Side-chain replacements in a minibinder for a Sulfobacillus HIT family protein

The target is a HIT family protein from Sulfobacillus: MGSVFSQIVNGELPSFRIQENERFLAFLDIRPVRPGHTLIVPKEEVDHFFDLDEELLQEILIFAKPVSQALKKVTGCERVAAVVAGFDVPHAHLHLIPAFSMSDLDLRQGNSTNPDALRDMAGKIRQAL

The starting binder is: MISEKMKEYGKEIKKLYDKYVPKGDEDKQLEITFKFMKEKGLFENLPPSELMIAFLYILAEAL

A model of the two together, with the target as the first chain:
Amino acid sequence: MGSVFSQIVNGELPSFRIQENERFLAFLDIRPVRPGHTLIVPKEEVDHFFDLDEELLQEILIFAKPVSQALKKVTGCERVAAVVAGFDVPHAHLHLIPAFSMSDLDLRQGNSTNPDALRDMAGKIRQAL
Amino acid sequence: MISEKMKEYGKEIKKLYDKYVPKGDEDKQLEITFKFMKEKGLFENLPPSELMIAFLYILAEAL
């Protein structure tokens, strides 16, 4: 049995993909707090982020580093905020949010978007990696 | 439950998938699912925190 994030990882569901390696996948959130709002998931399905084994905990931020640098280039944000919450999907995930202020850390503040905007954003981020 | 309602929507949208989405066309899968959710008012009627999971449940059931 797999979470919906595992189904994205396995290629069973489509997503606006940014970067991938053996252990992690990065893709865009479809209701972004700011344009470029990215989710990073381990391919191993673990419910709570801090229940990830030490190797995955060490590696997820290393995986996130080039993604965050690309986000800053593309969006011009003040900071790339990293947020762990996990109330919606029982699959550990890290939010990377191009933030301009503290209000951009509120996951309840999602904004409207569309597939063309998400596709364009994912393409720009990939080019800036 | 939100997941069950979204799975019902997935069964409904499957007709559109079968008619309009070439096999393996991820862009079209994404586009039609966005349009369906907009038509059903889900972007207005669901909390932003639930929209990703609703989107994925609809997709998962339709595929």
């Amino acid at each position: 049995m797999g979470s919906v994030f595992s189904q994205i990882v396995n290629g069973e569901l489509p997503s606006f993909r940014i970067q991938e390696n053996e252990r992690f996948l990065a893709f865009l959130d479809i209701r972004p707090v700011r344009p470029g709002h990215t989710l990073i998931v381990p391919k191993e399905e673990v419910d709570h982020f801090f229940d990830l084994d030490e190797e995955l905990l060490q590696e997820i931020l290393i995986f996130a580093k080039p993604v965050s640098q690309a986000l800053k280039k593309v969006t011009g944000c003040e900071r790339v905020a990293a947020v762990v919450a996990g109330f919606d999907v029982p699959h550990a995930h890290l939010h990377l949010i191009p933030a301009f202020s503290m209000s951009d850390l509120d996951l309840r503040q999602g904004n409207s978007t569309n597939p063309d905007a998400l596709r364009d954003m994912a393409g720009k981020i990939r080019q800036a990696l | 439950m939100i997941s069950e309602k979204m799975k019902e929507y997935g069964k409904e949208i499957k007709k559109l998938y079968d008619k309009y989405v070439p096999k393996g066309d991820e862009d079209k899968q994404l586009e039609i699912t966005f349009k369906f959710m907009k038509e059903k008012g889900l972007f207005e009627n669901l909390p932003p925190s639930e929209l990703m999971i609703a989107f994925l449940y609809i997709l998962a059931e339709a595929l």

Every structure and outcome here comes from computation, and none has been measured in an experiment.

Round 1. What happens with Met52→Asn + Phe55→Lys in the binder, where Met52 rests against the target's Phe5, Asp29 and Ile30, and Phe55 against that same Ile30? The pair is predicted to be strongly deleterious. No reliable pose emerges, probably because polar groups replace two hydrophobic side chains facing a largely nonpolar patch.

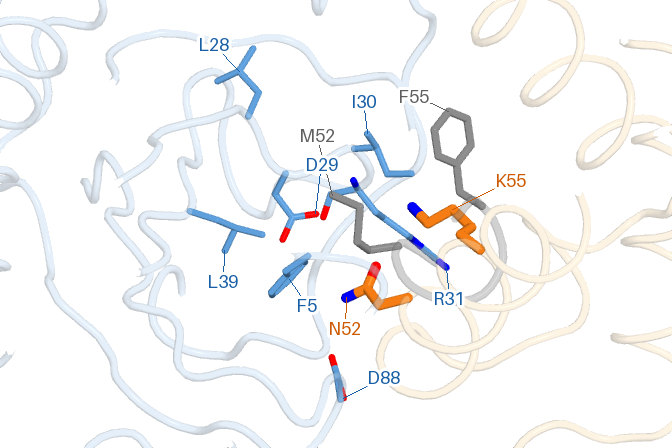
Met52→Asn + Phe55→Lys near target Phe5, Asp29 and Ile30, with old side chains gray, new ones orange and target residues blue. Dashes in these pictures mark polar contacts in a single prediction; the text goes by what most predictions agree on, which may be fewer bonds.

Round 2. Tyr57, on the binder's third helix, touches the target's Val4; what does Tyr57→Lys do? It is predicted to be neutral, so the starting design remains the running best. Lysine only grazes Val4, and binder Glu31 loses its salt bridge to target Arg119. The ring's contact seems dispensable.

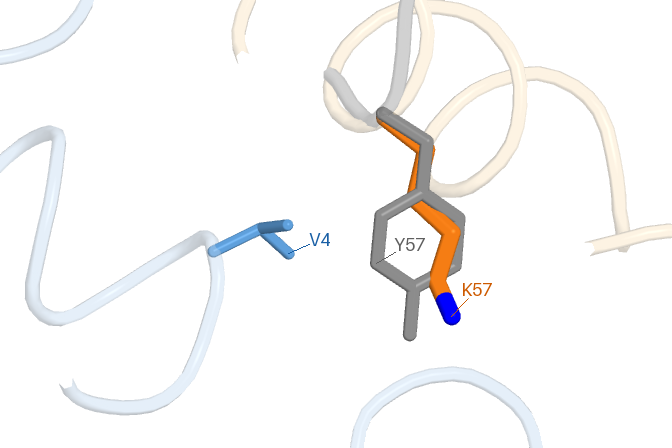
Tyr57→Lys beside target Val4.

Round 3. How does Leu30→Phe fare on the second helix, where leucine lies against the target's Pro14 and Phe16? This variant is predicted to bind more weakly, and its placement is uncertain. Both side chains are hydrophobic, so the larger, rigid ring may simply fit poorly against this loop.

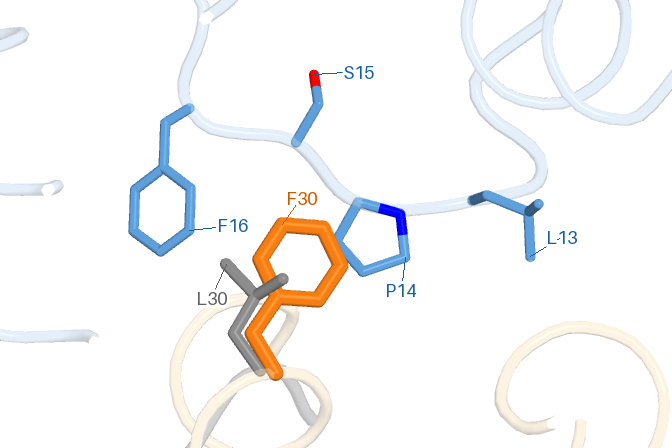
Leu30→Phe laid onto the earlier pose, near target Pro14 and Phe16.

Round 4. What about Leu30→Arg + Phe55→Ala, changing the residues that cover target Pro14, Phe16 and Ile30? Much weaker binding is predicted, with no dependable pose. A charge facing nonpolar residues could be responsible, as could the space left by the missing ring.

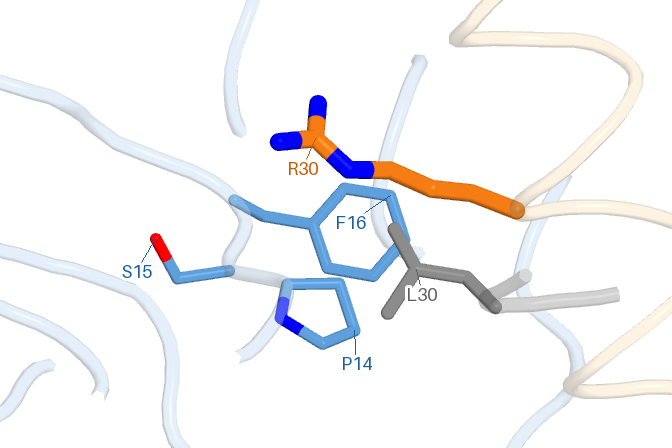
Leu30→Arg near target Pro14, Ser15 and Phe16.

Round 5. Both Met52 and Phe55 meet the target's Ile30, so what follows from Met52→Phe + Phe55→Ala? The combination is predicted to be highly deleterious, and the binder finds no convincing position. A ring at 52 apparently cannot make up for the one removed at 55, and may itself fit badly.

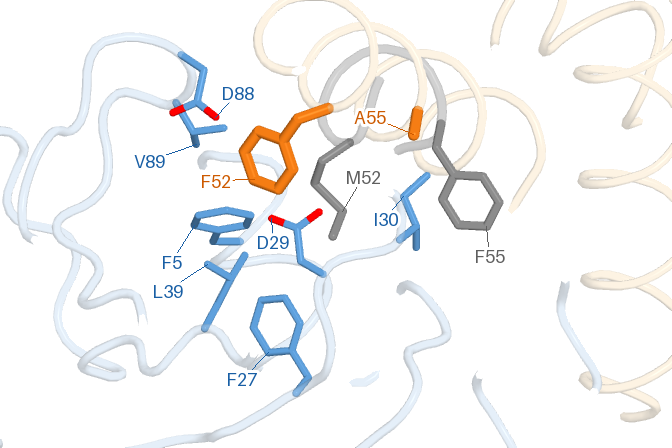
Met52→Phe + Phe55→Ala laid onto the earlier pose, near target Phe5, Phe27 and Ile30.

Round 6. Asp27 forms a salt bridge with target Arg119, while Phe34 sits among target Ile30, Thr113, Asn114, Pro115 and Leu118; what comes of Asp27→Glu + Phe34→Leu? The pair is predicted to be deleterious and gives no trustworthy pose. Glutamate keeps the charge, which makes the smaller side chain at 34 the likelier cause, though the two are not separated here.

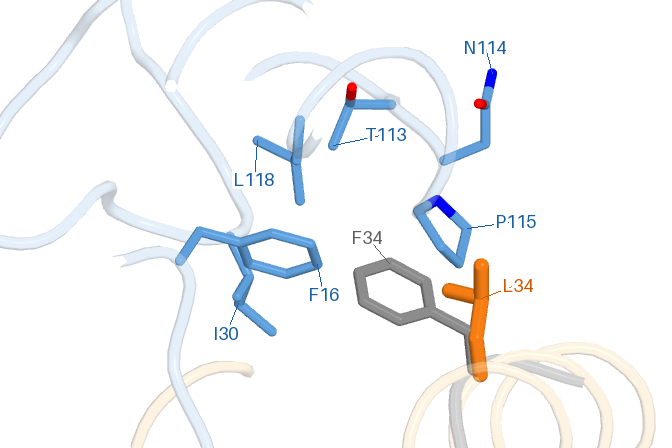
Phe34→Leu laid onto the earlier pose, near target Ile30, Pro115 and Leu118.

Round 7. What is the effect of Leu51→Ile + Ile53→Val, at third-helix positions touching the target's Arg31 and Val89 respectively? The variant is predicted to bind more tightly and becomes the running best. Both contacts persist, while binder Met52 trades target Asp29 for Phe27. The altered shapes may seat the helix better, but neither replacement can be credited alone.

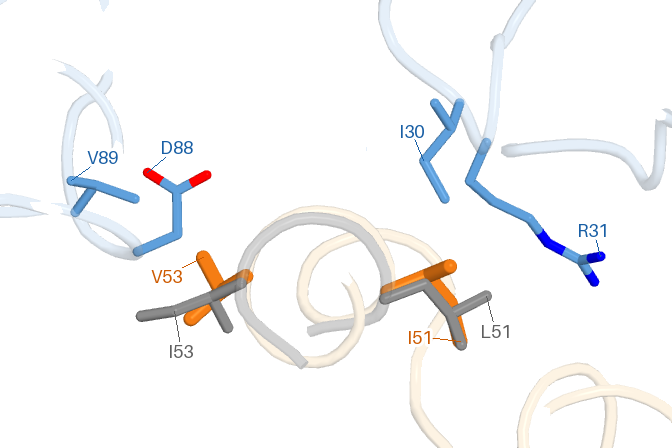
Leu51→Ile + Ile53→Val near target Arg31 and Val89.

Round 8. Glu26 touches target Pro14 and pairs with target Arg17, and the backbone of loop residue Phe43 hydrogen-bonds to target Arg31; how does Glu26→Leu + Phe43→Glu turn out? It is predicted to be severely deleterious, leaving the pose unresolved. Leucine cannot form the salt bridge, and losing the ring might unsettle the binder's loop.

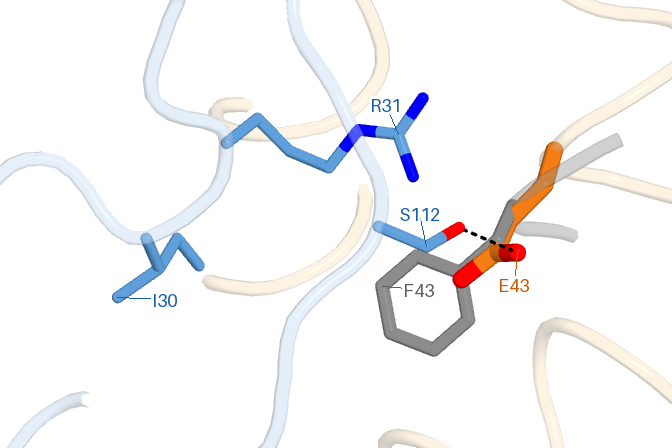
Phe43→Glu near target Ile30, Arg31 and Ser112.

Round 9. With Ile51 leaning on the target's Arg31, what does Ile51→Gln bring? Binding is predicted to weaken. Glutamine adds a hydrogen bond to Arg31, but binder Met52 leaves target Phe27 and binder Val53 leaves target Val89. The new bond seems not to repay the lost hydrophobic packing.

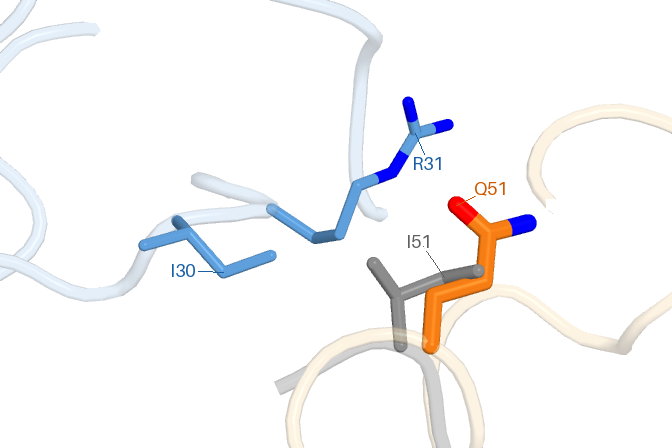
Ile51→Gln beside target Ile30 and Arg31.

Round 10. How does the design respond to Phe34→Met + Val53→Gln, with Phe34 against target Ile30, Thr113, Pro115 and Leu118, and Val53 against target Val89? The pair is predicted to be neutral and is not kept. Methionine exchanges Ile30 for target Phe16 and holds the other contacts, while glutamine hydrogen-bonds to the backbone of target Asp88. Binder Glu31 loses its salt bridge, so gains and losses may cancel.

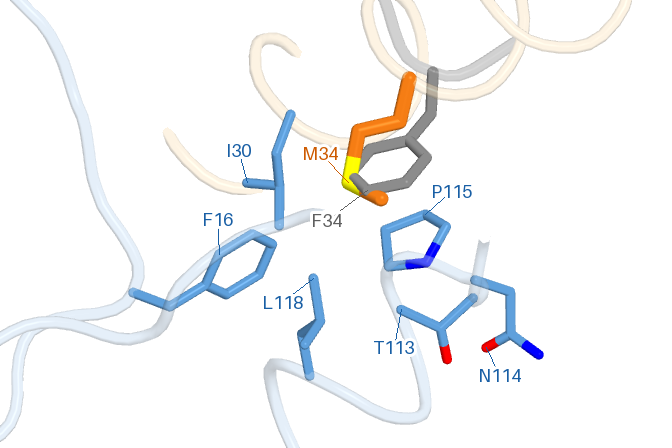
Phe34→Met near target Phe16, Thr113, Pro115 and Leu118.

Round 11. What does Asp27→Glu do alone, at the salt bridge to target Arg119? Predicted binding is essentially unchanged, and aspartate stays. Glutamate preserves the bridge and also lies against the arginine. Either acid seems to serve, which points further toward Phe34→Leu as the trouble in round 6.

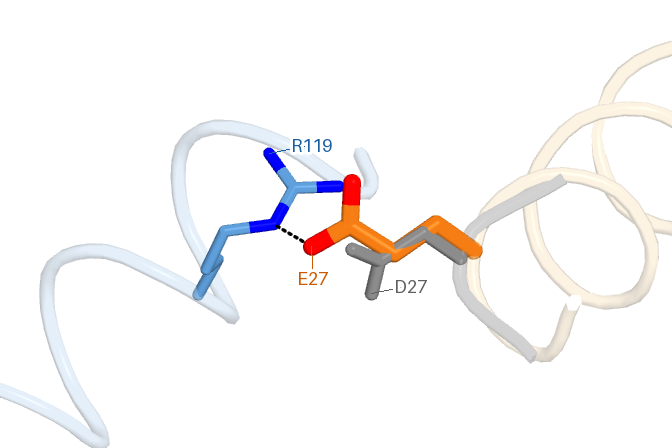
Asp27→Glu beside target Arg119.

Round 12. Leu46 sits in a binder loop and has no lasting contact with the target; what should we expect of Leu46→Ile? It is predicted to be beneficial and joins the running best. Isoleucine makes no lasting contact either, although binder Met52 regains target Asp29. Direct contacts do not explain the gain; the loop may position the third helix differently.

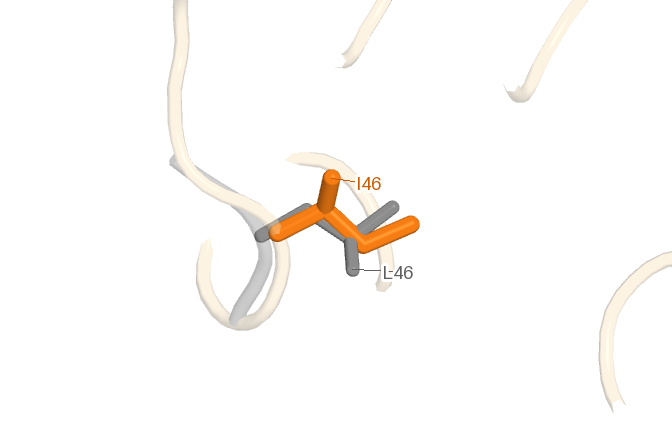
Leu46→Ile, with no target residue close enough to be drawn.

Round 13. What results from Asp27→Trp + Phe55→Met, replacing the partners of target Arg119 and Ile30 respectively? The variant is predicted to bind far more weakly. It adopts a different pose, with tryptophan among target residues including Phe5, Ile8, Phe27, Leu39 and Val89, and methionine on target Pro14. That hydrophobic patch may draw the indole in at the expense of the original arrangement.

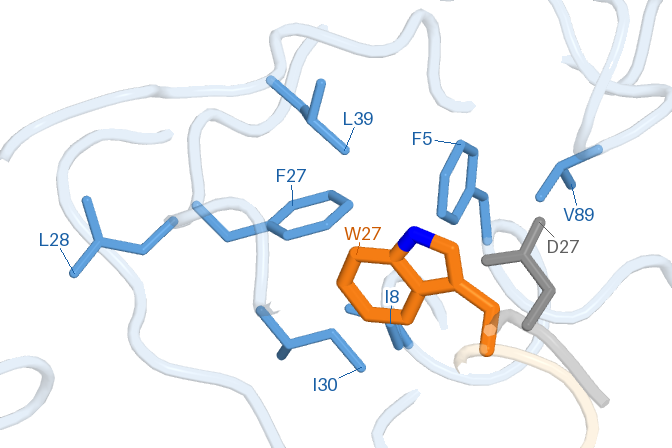
Asp27→Trp near target Phe5, Phe27 and Val89, with the old binder laid onto the new pose.

Round 14. Glu31 touches target Pro115 and bridges to Arg119, but lies near the like charge of target Asp116; what happens with Glu31→Tyr + Phe34→Leu, which also alters the ring beside Pro115? A large loss of binding is predicted. Tyrosine keeps only Pro115, and binder Asp27 loses its salt bridge too. Leucine reaches target Phe16 but gives up Thr113, Asn114 and Leu118. Lost charge pairing and thinner packing could both contribute.

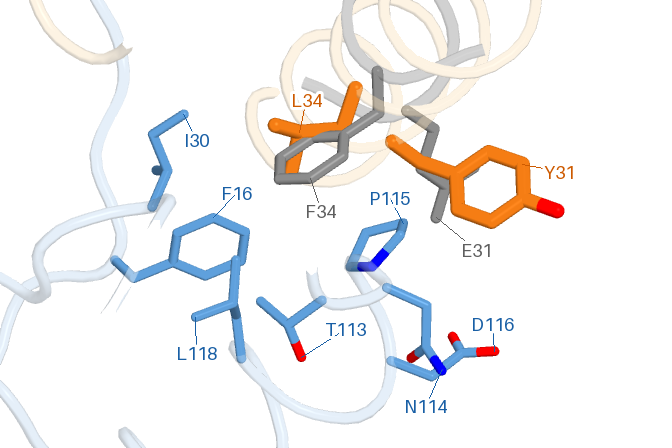
Glu31→Tyr + Phe34→Leu near target Pro115, Asp116 and Leu118.

Round 15. Ser49 touches the target's Leu107; what difference does Ser49→Met make? It is predicted to be neutral, and the running best keeps serine. Methionine contacts target Arg108 instead, apparently an even trade.

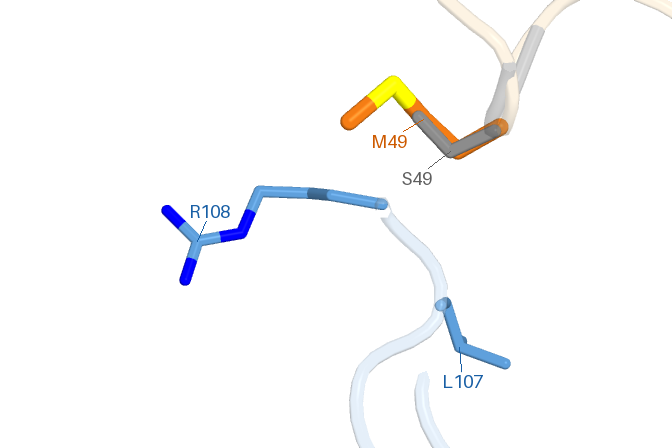
Ser49→Met near target Leu107 and Arg108.

Round 16. What of Phe34→Lys + Met52→Arg, where Phe34 meets target Ile30, Pro115, Leu118 and their neighbors, and Met52 meets target Phe27, Asp29 and Ile30? The pair is predicted to be strongly deleterious, with no credible pose. Burying charges in two mostly nonpolar sites is probably costly, even with Asp29 near the arginine.

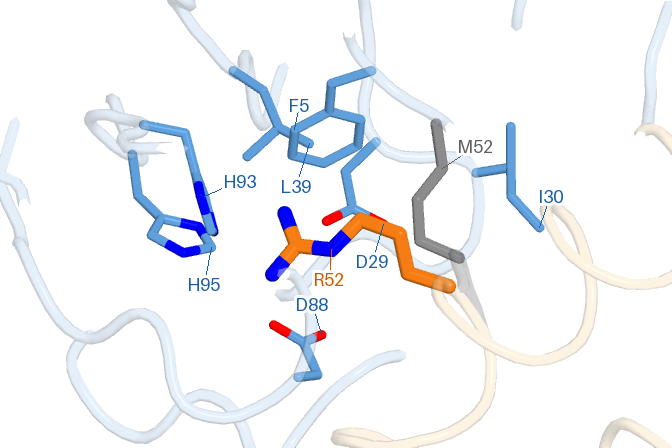
Met52→Arg laid onto the earlier pose, near target Phe5, Asp29 and Ile30.

Round 17. Gln29 rests on the target's Pro14, so how does Gln29→Phe perform? The prediction is for much weaker binding. The ring still touches Pro14, but binder Glu31 loses both target Pro115 and its bridge to Arg119. The extra bulk may nudge the second helix out of position.

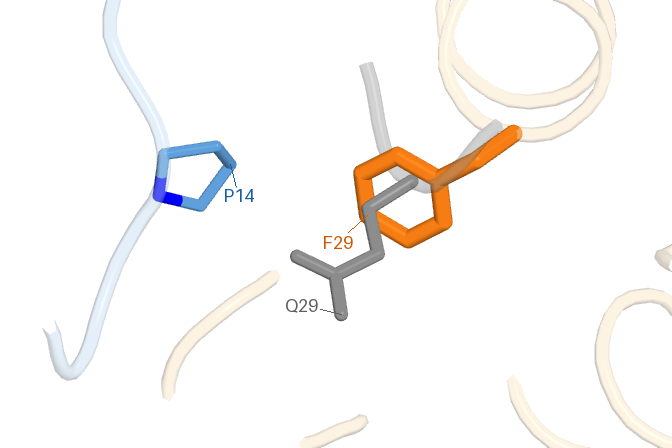
Gln29→Phe beside target Pro14.

Round 18. Pro48 meets the target's Arg108 and Gly110, and Leu59 meets its Pro14; what does Pro48→Ser + Leu59→Met do? Together they are predicted to be beneficial, and both enter the running best. The partners stay the same, so the contacts offer no clear explanation. More flexible residues may settle better on these loops.

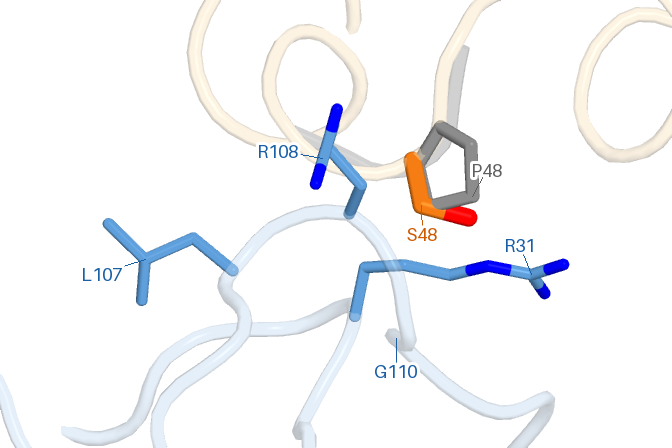
Pro48→Ser near target Arg108 and Gly110.

Round 19. What does Glu31→Asp change, given that glutamate touches target Pro115 and pairs with Arg119 while lying close to Asp116? The variant is predicted to bind more tightly and becomes the running best. Aspartate gives up Pro115 but keeps the salt bridge, and is no longer close to Asp116. Binder Asp27 also settles against Arg119, and Phe34 reaches target Phe16. The shorter acid probably retains the attraction with less repulsion.

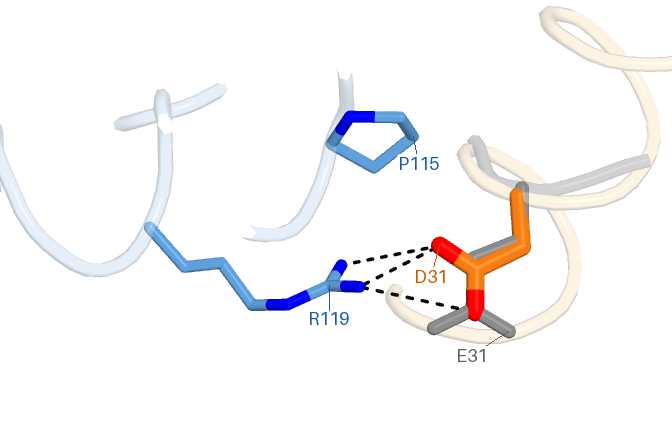
Glu31→Asp near target Pro115 and Arg119.

The overall best carries Glu31→Asp + Leu46→Ile + Pro48→Ser + Leu51→Ile + Ile53→Val + Leu59→Met. It has a confidently modelled interface and is predicted to bind far more tightly than the starting design.

Its sequence is: MISEKMKEYGKEIKKLYDKYVPKGDEDKQLDITFKFMKEKGLFENIPSSEIMVAFLYIMAEAL

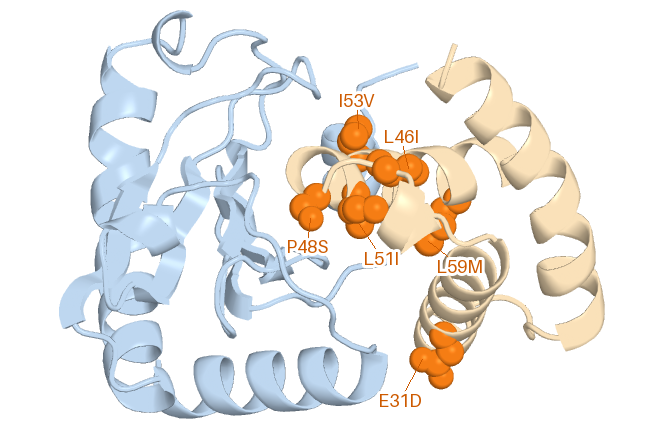
The final complex, with the target pale blue, the binder pale orange and side chains that differ from the start as orange spheres.

What, then, does this target want? The predictions favor hydrophobic packing from two binder helices, with acids facing the target's Arg119. On the second helix, that means Leu30 against target Pro14 and Phe16, and Phe34 among target Ile30, Pro115 and Leu118, though methionine at 34 is tolerated in one pairing. Either acid suits position 27, while the shorter aspartate is preferred at 31.

On the third helix, the favored design puts Ile51 on target Arg31, Val53 on target Val89, and Met52 and Phe55 around target Ile30. Every variant altering 52 or 55 is predicted to be much worse, although neither position is changed alone. Leu56, never varied, covers target Val4, Phe5, Ile8 and Leu13. Ser48, which hydrogen-bonds to the backbone of target Gly110 in the final model, and Met59 on target Pro14 are favored as a pair, and Ile46 seems to help indirectly. Positions 49 and 57 appear more forgiving.

The predictions argue against phenylalanine at 29 or 30, glutamine at 51 and, on the evidence of paired replacements, charges at the hydrophobic positions 30, 34, 52 and 55, leucine at 34, or aromatic rings in place of the acids facing Arg119.